Fitting a nanobody to a flavin reductase family protein

An aspartate sat in the middle of this binding site, on a strand where it had a valine on either side and a glutamate just beyond. It belonged to the target, a flavin reductase family protein from Emcibacteraceae, and the binder set against it was a nanobody (VHH). All structures here were computed, and every effect on binding came from a calculation rather than an experiment.

Target sequence: MMEKALAGAMRRYASSVSVVSCRDRDGNCYAVTATAVSSVSFDPPSMLVCLNRKTALADVLVKVEEFAINFLNSNQVAVSNDCAGGRKAGERVEAENWNMEGDGTPTLKGAQAVILCRRTENHTYGSHEIFIGDVVDVEIEEKVDPLIYLNGQYGTFSPFPAAE

Starting nanobody: QVKLEESGGGLVQAGGSLRLSCAASERSLYFYSMAWFRQAPGAEREFVAVIKAVARKTYYADSVKGRFTISRDNAKVTVYLQMNNLKREDTAVYFCAVLKPGSITFGPEDFEYWGQGTQVTVSS

Numbering runs sequentially along each chain, not by an antibody scheme. The aspartate was target D137. In the starting model it formed a salt bridge with binder K52 and hydrogen bonds with binder S33 and the backbone of A53 and V54. CDR2 supplied most of the interface, while CDR1 and CDR3 leaned on target V136. A script chose the mutations, and each trial was built on and compared with the incumbent, the best design up to that point.

1. A53L and V54I enlarged neighboring CDR2 residues. A53 had rested on target D137, and V54 on V114, L116, D137 and E139. The pair was predicted to strengthen binding greatly and became the incumbent. L53 reached target L116 and V136, I54 added T107 and V138, and both kept their backbone hydrogen bonds to D137. Fuller coverage of this largely nonpolar patch probably outweighed the loss of binder S33's hydrogen bond and of F31's contact with target E66.

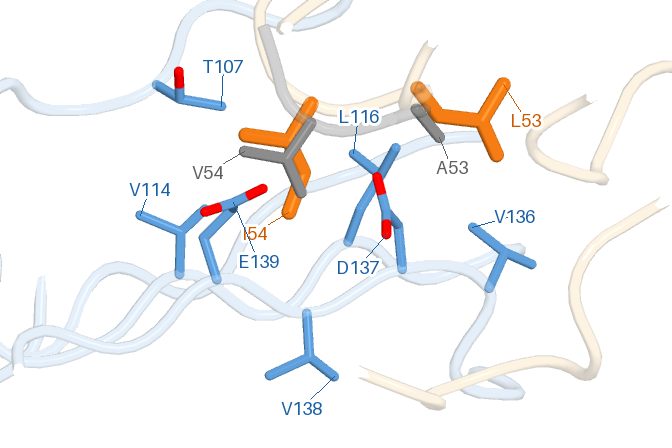
A53L and V54I beside target V114, L116, V136 and D137, with old side chains in gray, new ones in orange and target residues in blue. Dashes in these pictures mark polar contacts in a single prediction; the description keeps to bonds found in a majority of the models.

2. K57N and Y59N changed the CDR2 residues near target E139, which K57 only grazed in the incumbent and Y59 held by a hydrogen bond. The predicted effect was strongly negative. The complex could not be modelled reliably, so no contacts were available to explain the result.

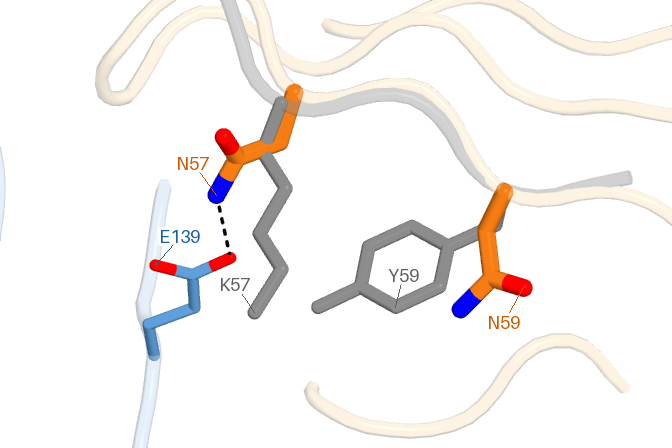
K57N and Y59N with target E139.

3. K52R exchanged one positive side chain for another in CDR2. The lysine had lain against target D137, formed salt bridges with D137 and E139, and hydrogen bonded to the backbone of V138. Arginine came out far behind in the prediction. It kept the D137 bridge and the V138 bond but lost the packing and the E139 bridge, while binder Y59 lost its bond to E139. The broader arginine tip apparently fitted poorly where lysine's compact amine had served both acids.

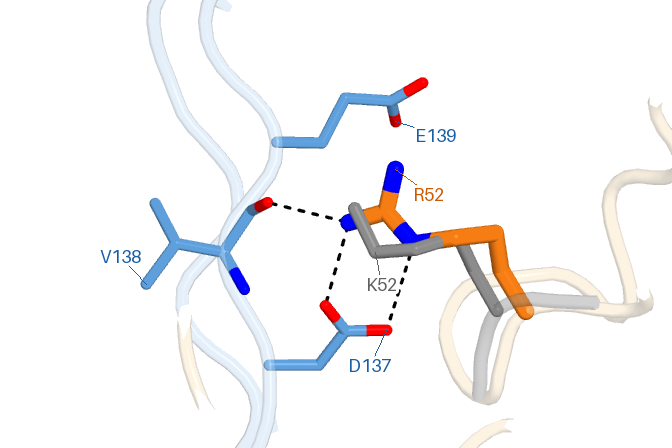
K52R with target D137, V138 and E139.

4. L53E and I54V put an acid at one position and restored valine at the next. L53 had covered target L116, V136 and D137, and I54 a patch that also included L116. The mutations were predicted to weaken binding. Neither new residue reached L116, and E53 lay close to the likewise negative target E66. Repulsion and thinner packing were both plausible causes.

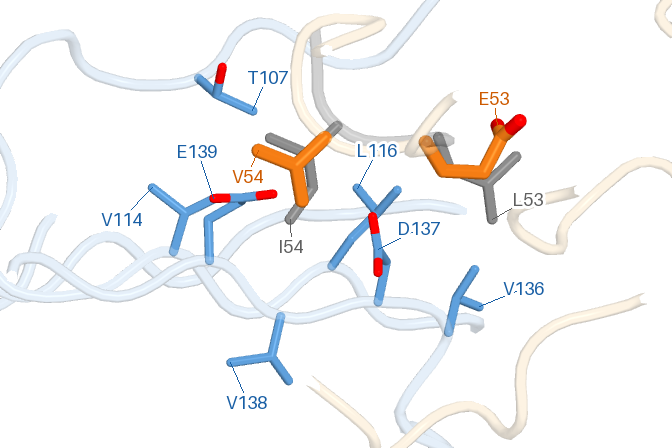
L53E and I54V with target V114, L116, V136 and D137.

5. S33F placed a ring in CDR1 where serine had only brushed target D137. It was predicted to destabilize the complex severely. F33 did pack against D137, but binder Y59 lost its bond to target E139, and binder I104 left target V138 and I140. The added bulk seemed to have shifted the nanobody, at a cost that new contacts elsewhere did not repay.

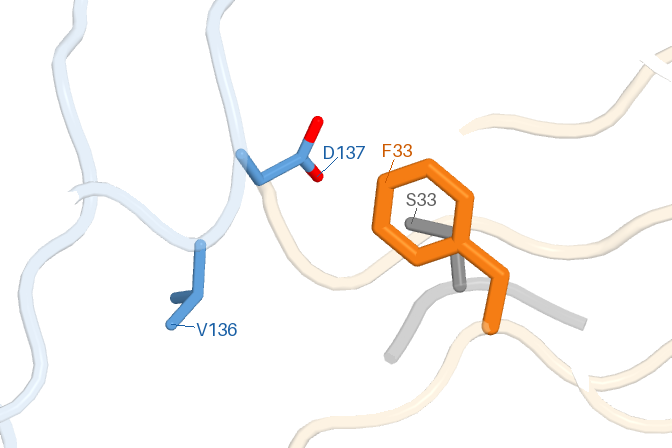
S33F with target V136 and D137.

6. F31W enlarged a CDR1 ring that had rested on target R118 and V136. It came out ahead in the prediction and was carried forward. Tryptophan kept both contacts and extended to target E65 and E66, while binder Y59 settled against target E139. The wider ring probably helped by covering surface that phenylalanine had left open.

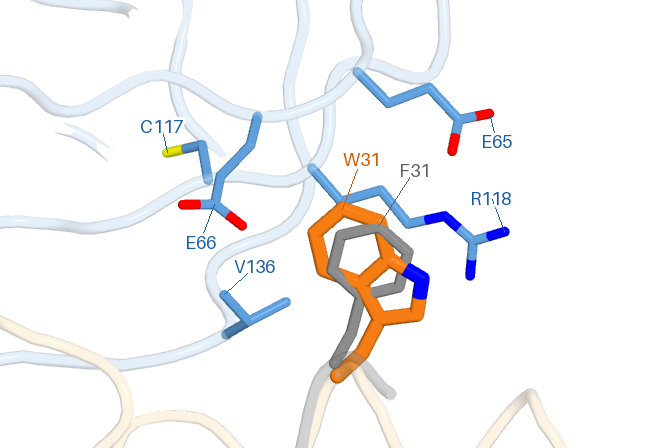
F31W with target E65, E66, R118 and V136.

7. Y30R in CDR1 came with G102N in CDR3. Y30 had scarcely met target E66, and G102 had skimmed the strand from V135 to V138. The predicted effect was positive, and both mutations joined the incumbent. R30 formed a salt bridge with target E65, N102 lay against target P45, and binder P101 regained its contact with target V136. Charge pairing and added packing could each have contributed.

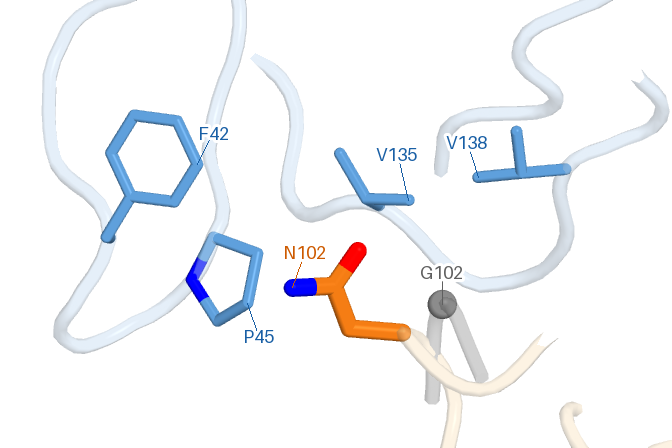
G102N with target F42, P45, V135 and V138.

8. P101W replaced the CDR3 proline that sat on target V136. It was predicted to weaken binding sharply. The tryptophan lay on target P44 and P45 instead, binder N102 lost P45, and binder I104 lost target V138 and I140. Proline restricts the backbone, and it may have held the loop in the shape those neighbors needed.

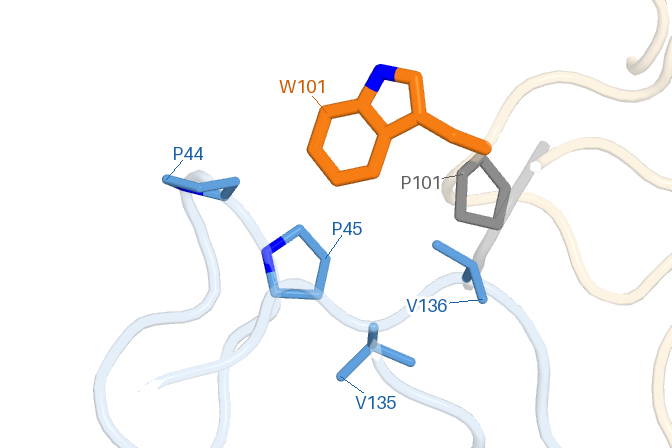
P101W with target P44, P45, V135 and V136.

9. L53K and R56N altered CDR2, where L53 had touched target L116, V136 and D137, and R56 had formed a salt bridge with target D103. The variant came out behind in the prediction. K53 kept L116 and D137 but not V136, and N56 found no lasting partner. Either the lost nonpolar contact or the lost charge pair might have been responsible.

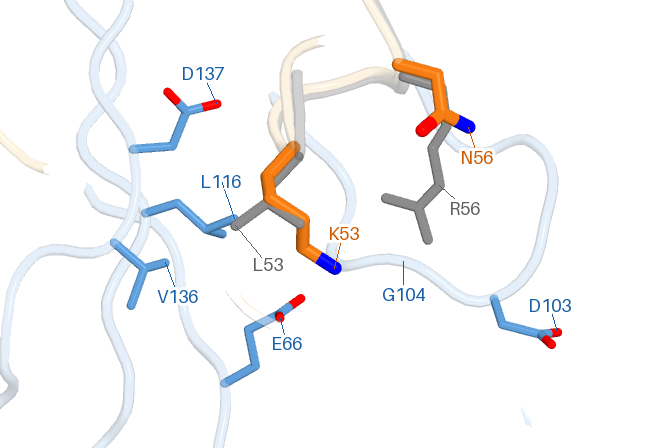
L53K and R56N with target E66, D103, L116, V136 and D137.

10. W31T and L53R replaced two residues that shared target V136. W31 had also covered target E65, E66 and R118, and L53 had met L116 and D137. The predicted effect was large and negative. T31 retained only a glancing contact with V136, and R53 gave up V136 while gaining a salt bridge to target E66. That bridge apparently could not make up for so much lost packing.

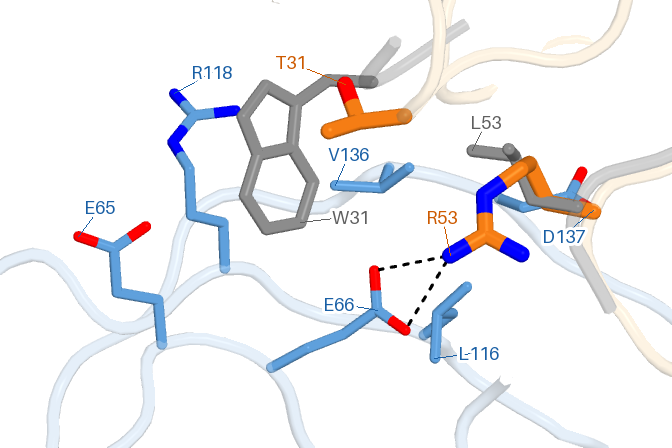
W31T and L53R with target E65, E66, L116, R118 and V136.

11. I54V and R56G trimmed CDR2. I54 had spanned target T107, V114, L116 and D137 through E139, while R56 had paired with target D103. Together they were predicted to destabilize the complex. V54 lost T107, L116 and V138, the D103 bridge vanished, and binder L53 slipped off target L116. Both mutations removed interactions, so the cost could not be assigned to either alone.

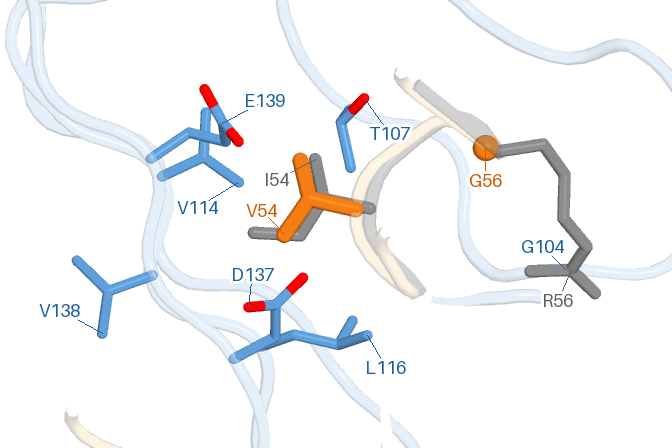
I54V and R56G with target G104, T107, V114, L116 and V138.

12. P101E put an acid in place of the proline lying on target V136. It came out far behind in the prediction. E101 made no stable contact, binder I104 again left target V138 and I140, and binder Y59 lost its bond to target E139. Losses beyond the mutated residue suggested a change in how CDR3 sat.

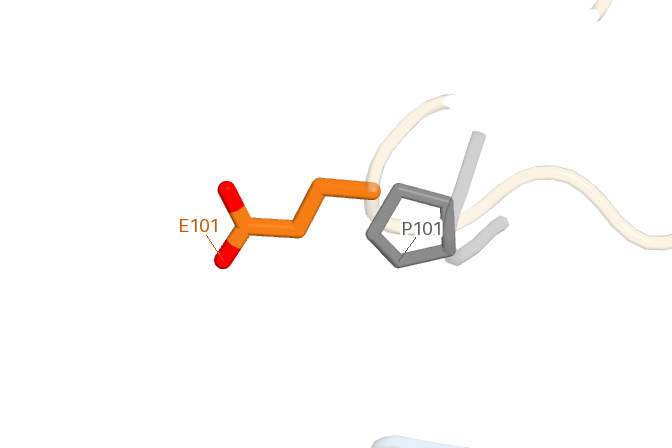
P101E, with the old binder laid onto the new pose and no target residue near enough to draw.

13. I54N swapped the isoleucine spanning target T107, V114, L116 and D137 through E139 for a polar residue of similar size. It was predicted to weaken binding greatly. N54 gained a hydrogen bond to the backbone of V114 but lost T107, L116 and V138. Binder K52 also lost its bond to target V138, and binder L53 its contact with L116. Nonpolar bulk here seemed to support the neighboring CDR2 residues as well.

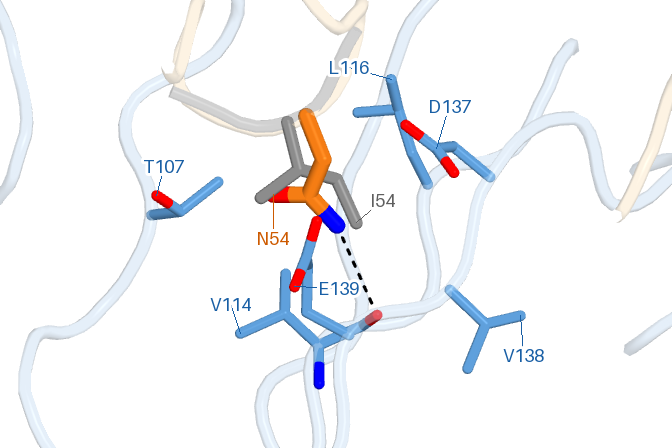
I54N with target T107, V114, L116, D137 and V138.

14. P101G removed the proline ring from its place on target V136. The change was predicted to destabilize the complex markedly. Glycine held no steady contact, and binder I104 and Y59 suffered the same losses as with glutamate. Large, charged and tiny replacements had now all dislodged I104, which pointed to proline's shape and rigidity as the likely common factor.

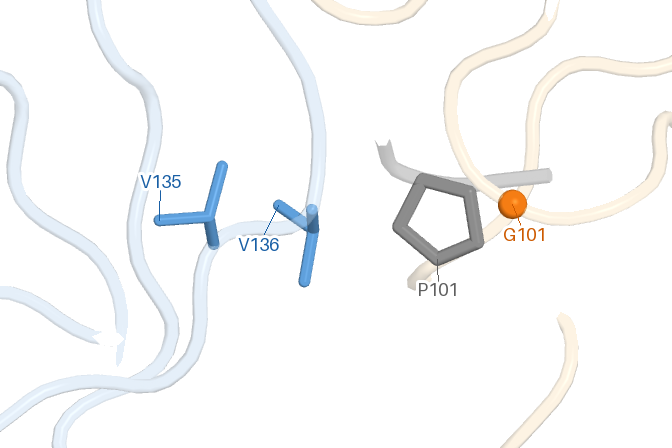
P101G with target V135 and V136.

15. R30K and K52H changed two salt-bridging residues. R30 had paired with target E65, and K52 with target D137 and E139. The predicted effect was heavily negative, and no trustworthy arrangement of the complex emerged. Histidine, shorter and mostly uncharged, might have been a poor substitute for K52, but there were no contacts to confirm this or to clear R30K.

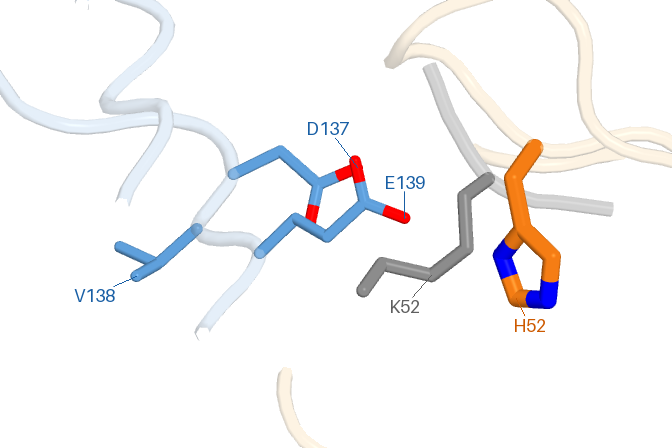
K52H with target D137, V138 and E139.

16. L53R was combined with I104G in CDR3. L53 had rested on target L116, V136 and D137, and I104 on target V138 and I140. The pair fell far behind in the prediction. R53 again traded V136 for a salt bridge with target E66, G104 had no stable partner, and binder K52 stopped packing against D137. The loss of nonpolar contact in both loops was the likely cause.

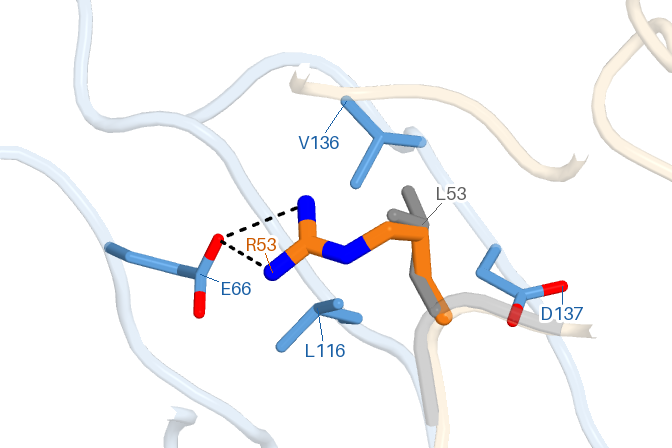
L53R with target E66, L116, V136 and D137.

17. S33F and K52G changed residues facing target D137. S33 had hardly reached it, whereas K52 had bridged it and target E139. The mutations were predicted to weaken binding by a wide margin. F33 lay against D137, but glycine replaced none of the lysine's interactions, and binder P101 and N102 came away from target V136 and P45. Since S33F had also done badly alone, the missing charge may have been only part of the cause.

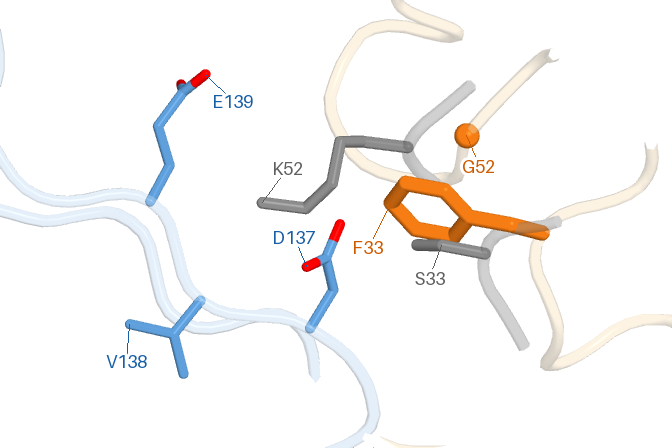
S33F and K52G with target D137, V138 and E139.

The best design overall was the incumbent from trial 7, carrying Y30R, F31W, A53L, V54I and G102N. It came out far ahead of the starting nanobody in the prediction, and its interface was modelled with confidence.

Final nanobody: QVKLEESGGGLVQAGGSLRLSCAASERSLRWYSMAWFRQAPGAEREFVAVIKLIARKTYYADSVKGRFTISRDNAKVTVYLQMNNLKREDTAVYFCAVLKPNSITFGPEDFEYWGQGTQVTVSS

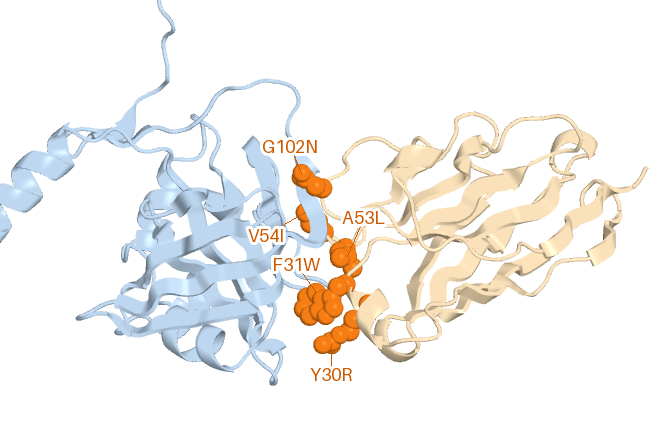
The whole final complex, with the target in pale blue, the binder in pale orange and the side chains that differ from the start as orange spheres.

The predictions favored a binder that covered the nonpolar surface around target D137 and met the site's acids with positive charges. CDR2 carried the core. Lysine at 52 paired with target D137 and E139, while leucine at 53 and isoleucine at 54 covered target V114, L116, V136 and V138 and bonded to D137 through their backbone. In CDR1, a broad aromatic ring at 31 suited the surface between target E65 and V136. In CDR3, proline at 101 appeared to keep isoleucine at 104 on target V138 and I140.

Around that core, the favored design paired binder R30 with target E65, R56 with target D103, K57 and Y59 with target E139, and N102 with target P45, although none of these was tested alone. The predictions went against arginine at 52, phenylalanine at 33, asparagine at 54 and every replacement tried for P101, as well as every combination that put a charge at 53. Wherever a new salt bridge or hydrogen bond came at the expense of the central packing, predicted binding was weaker.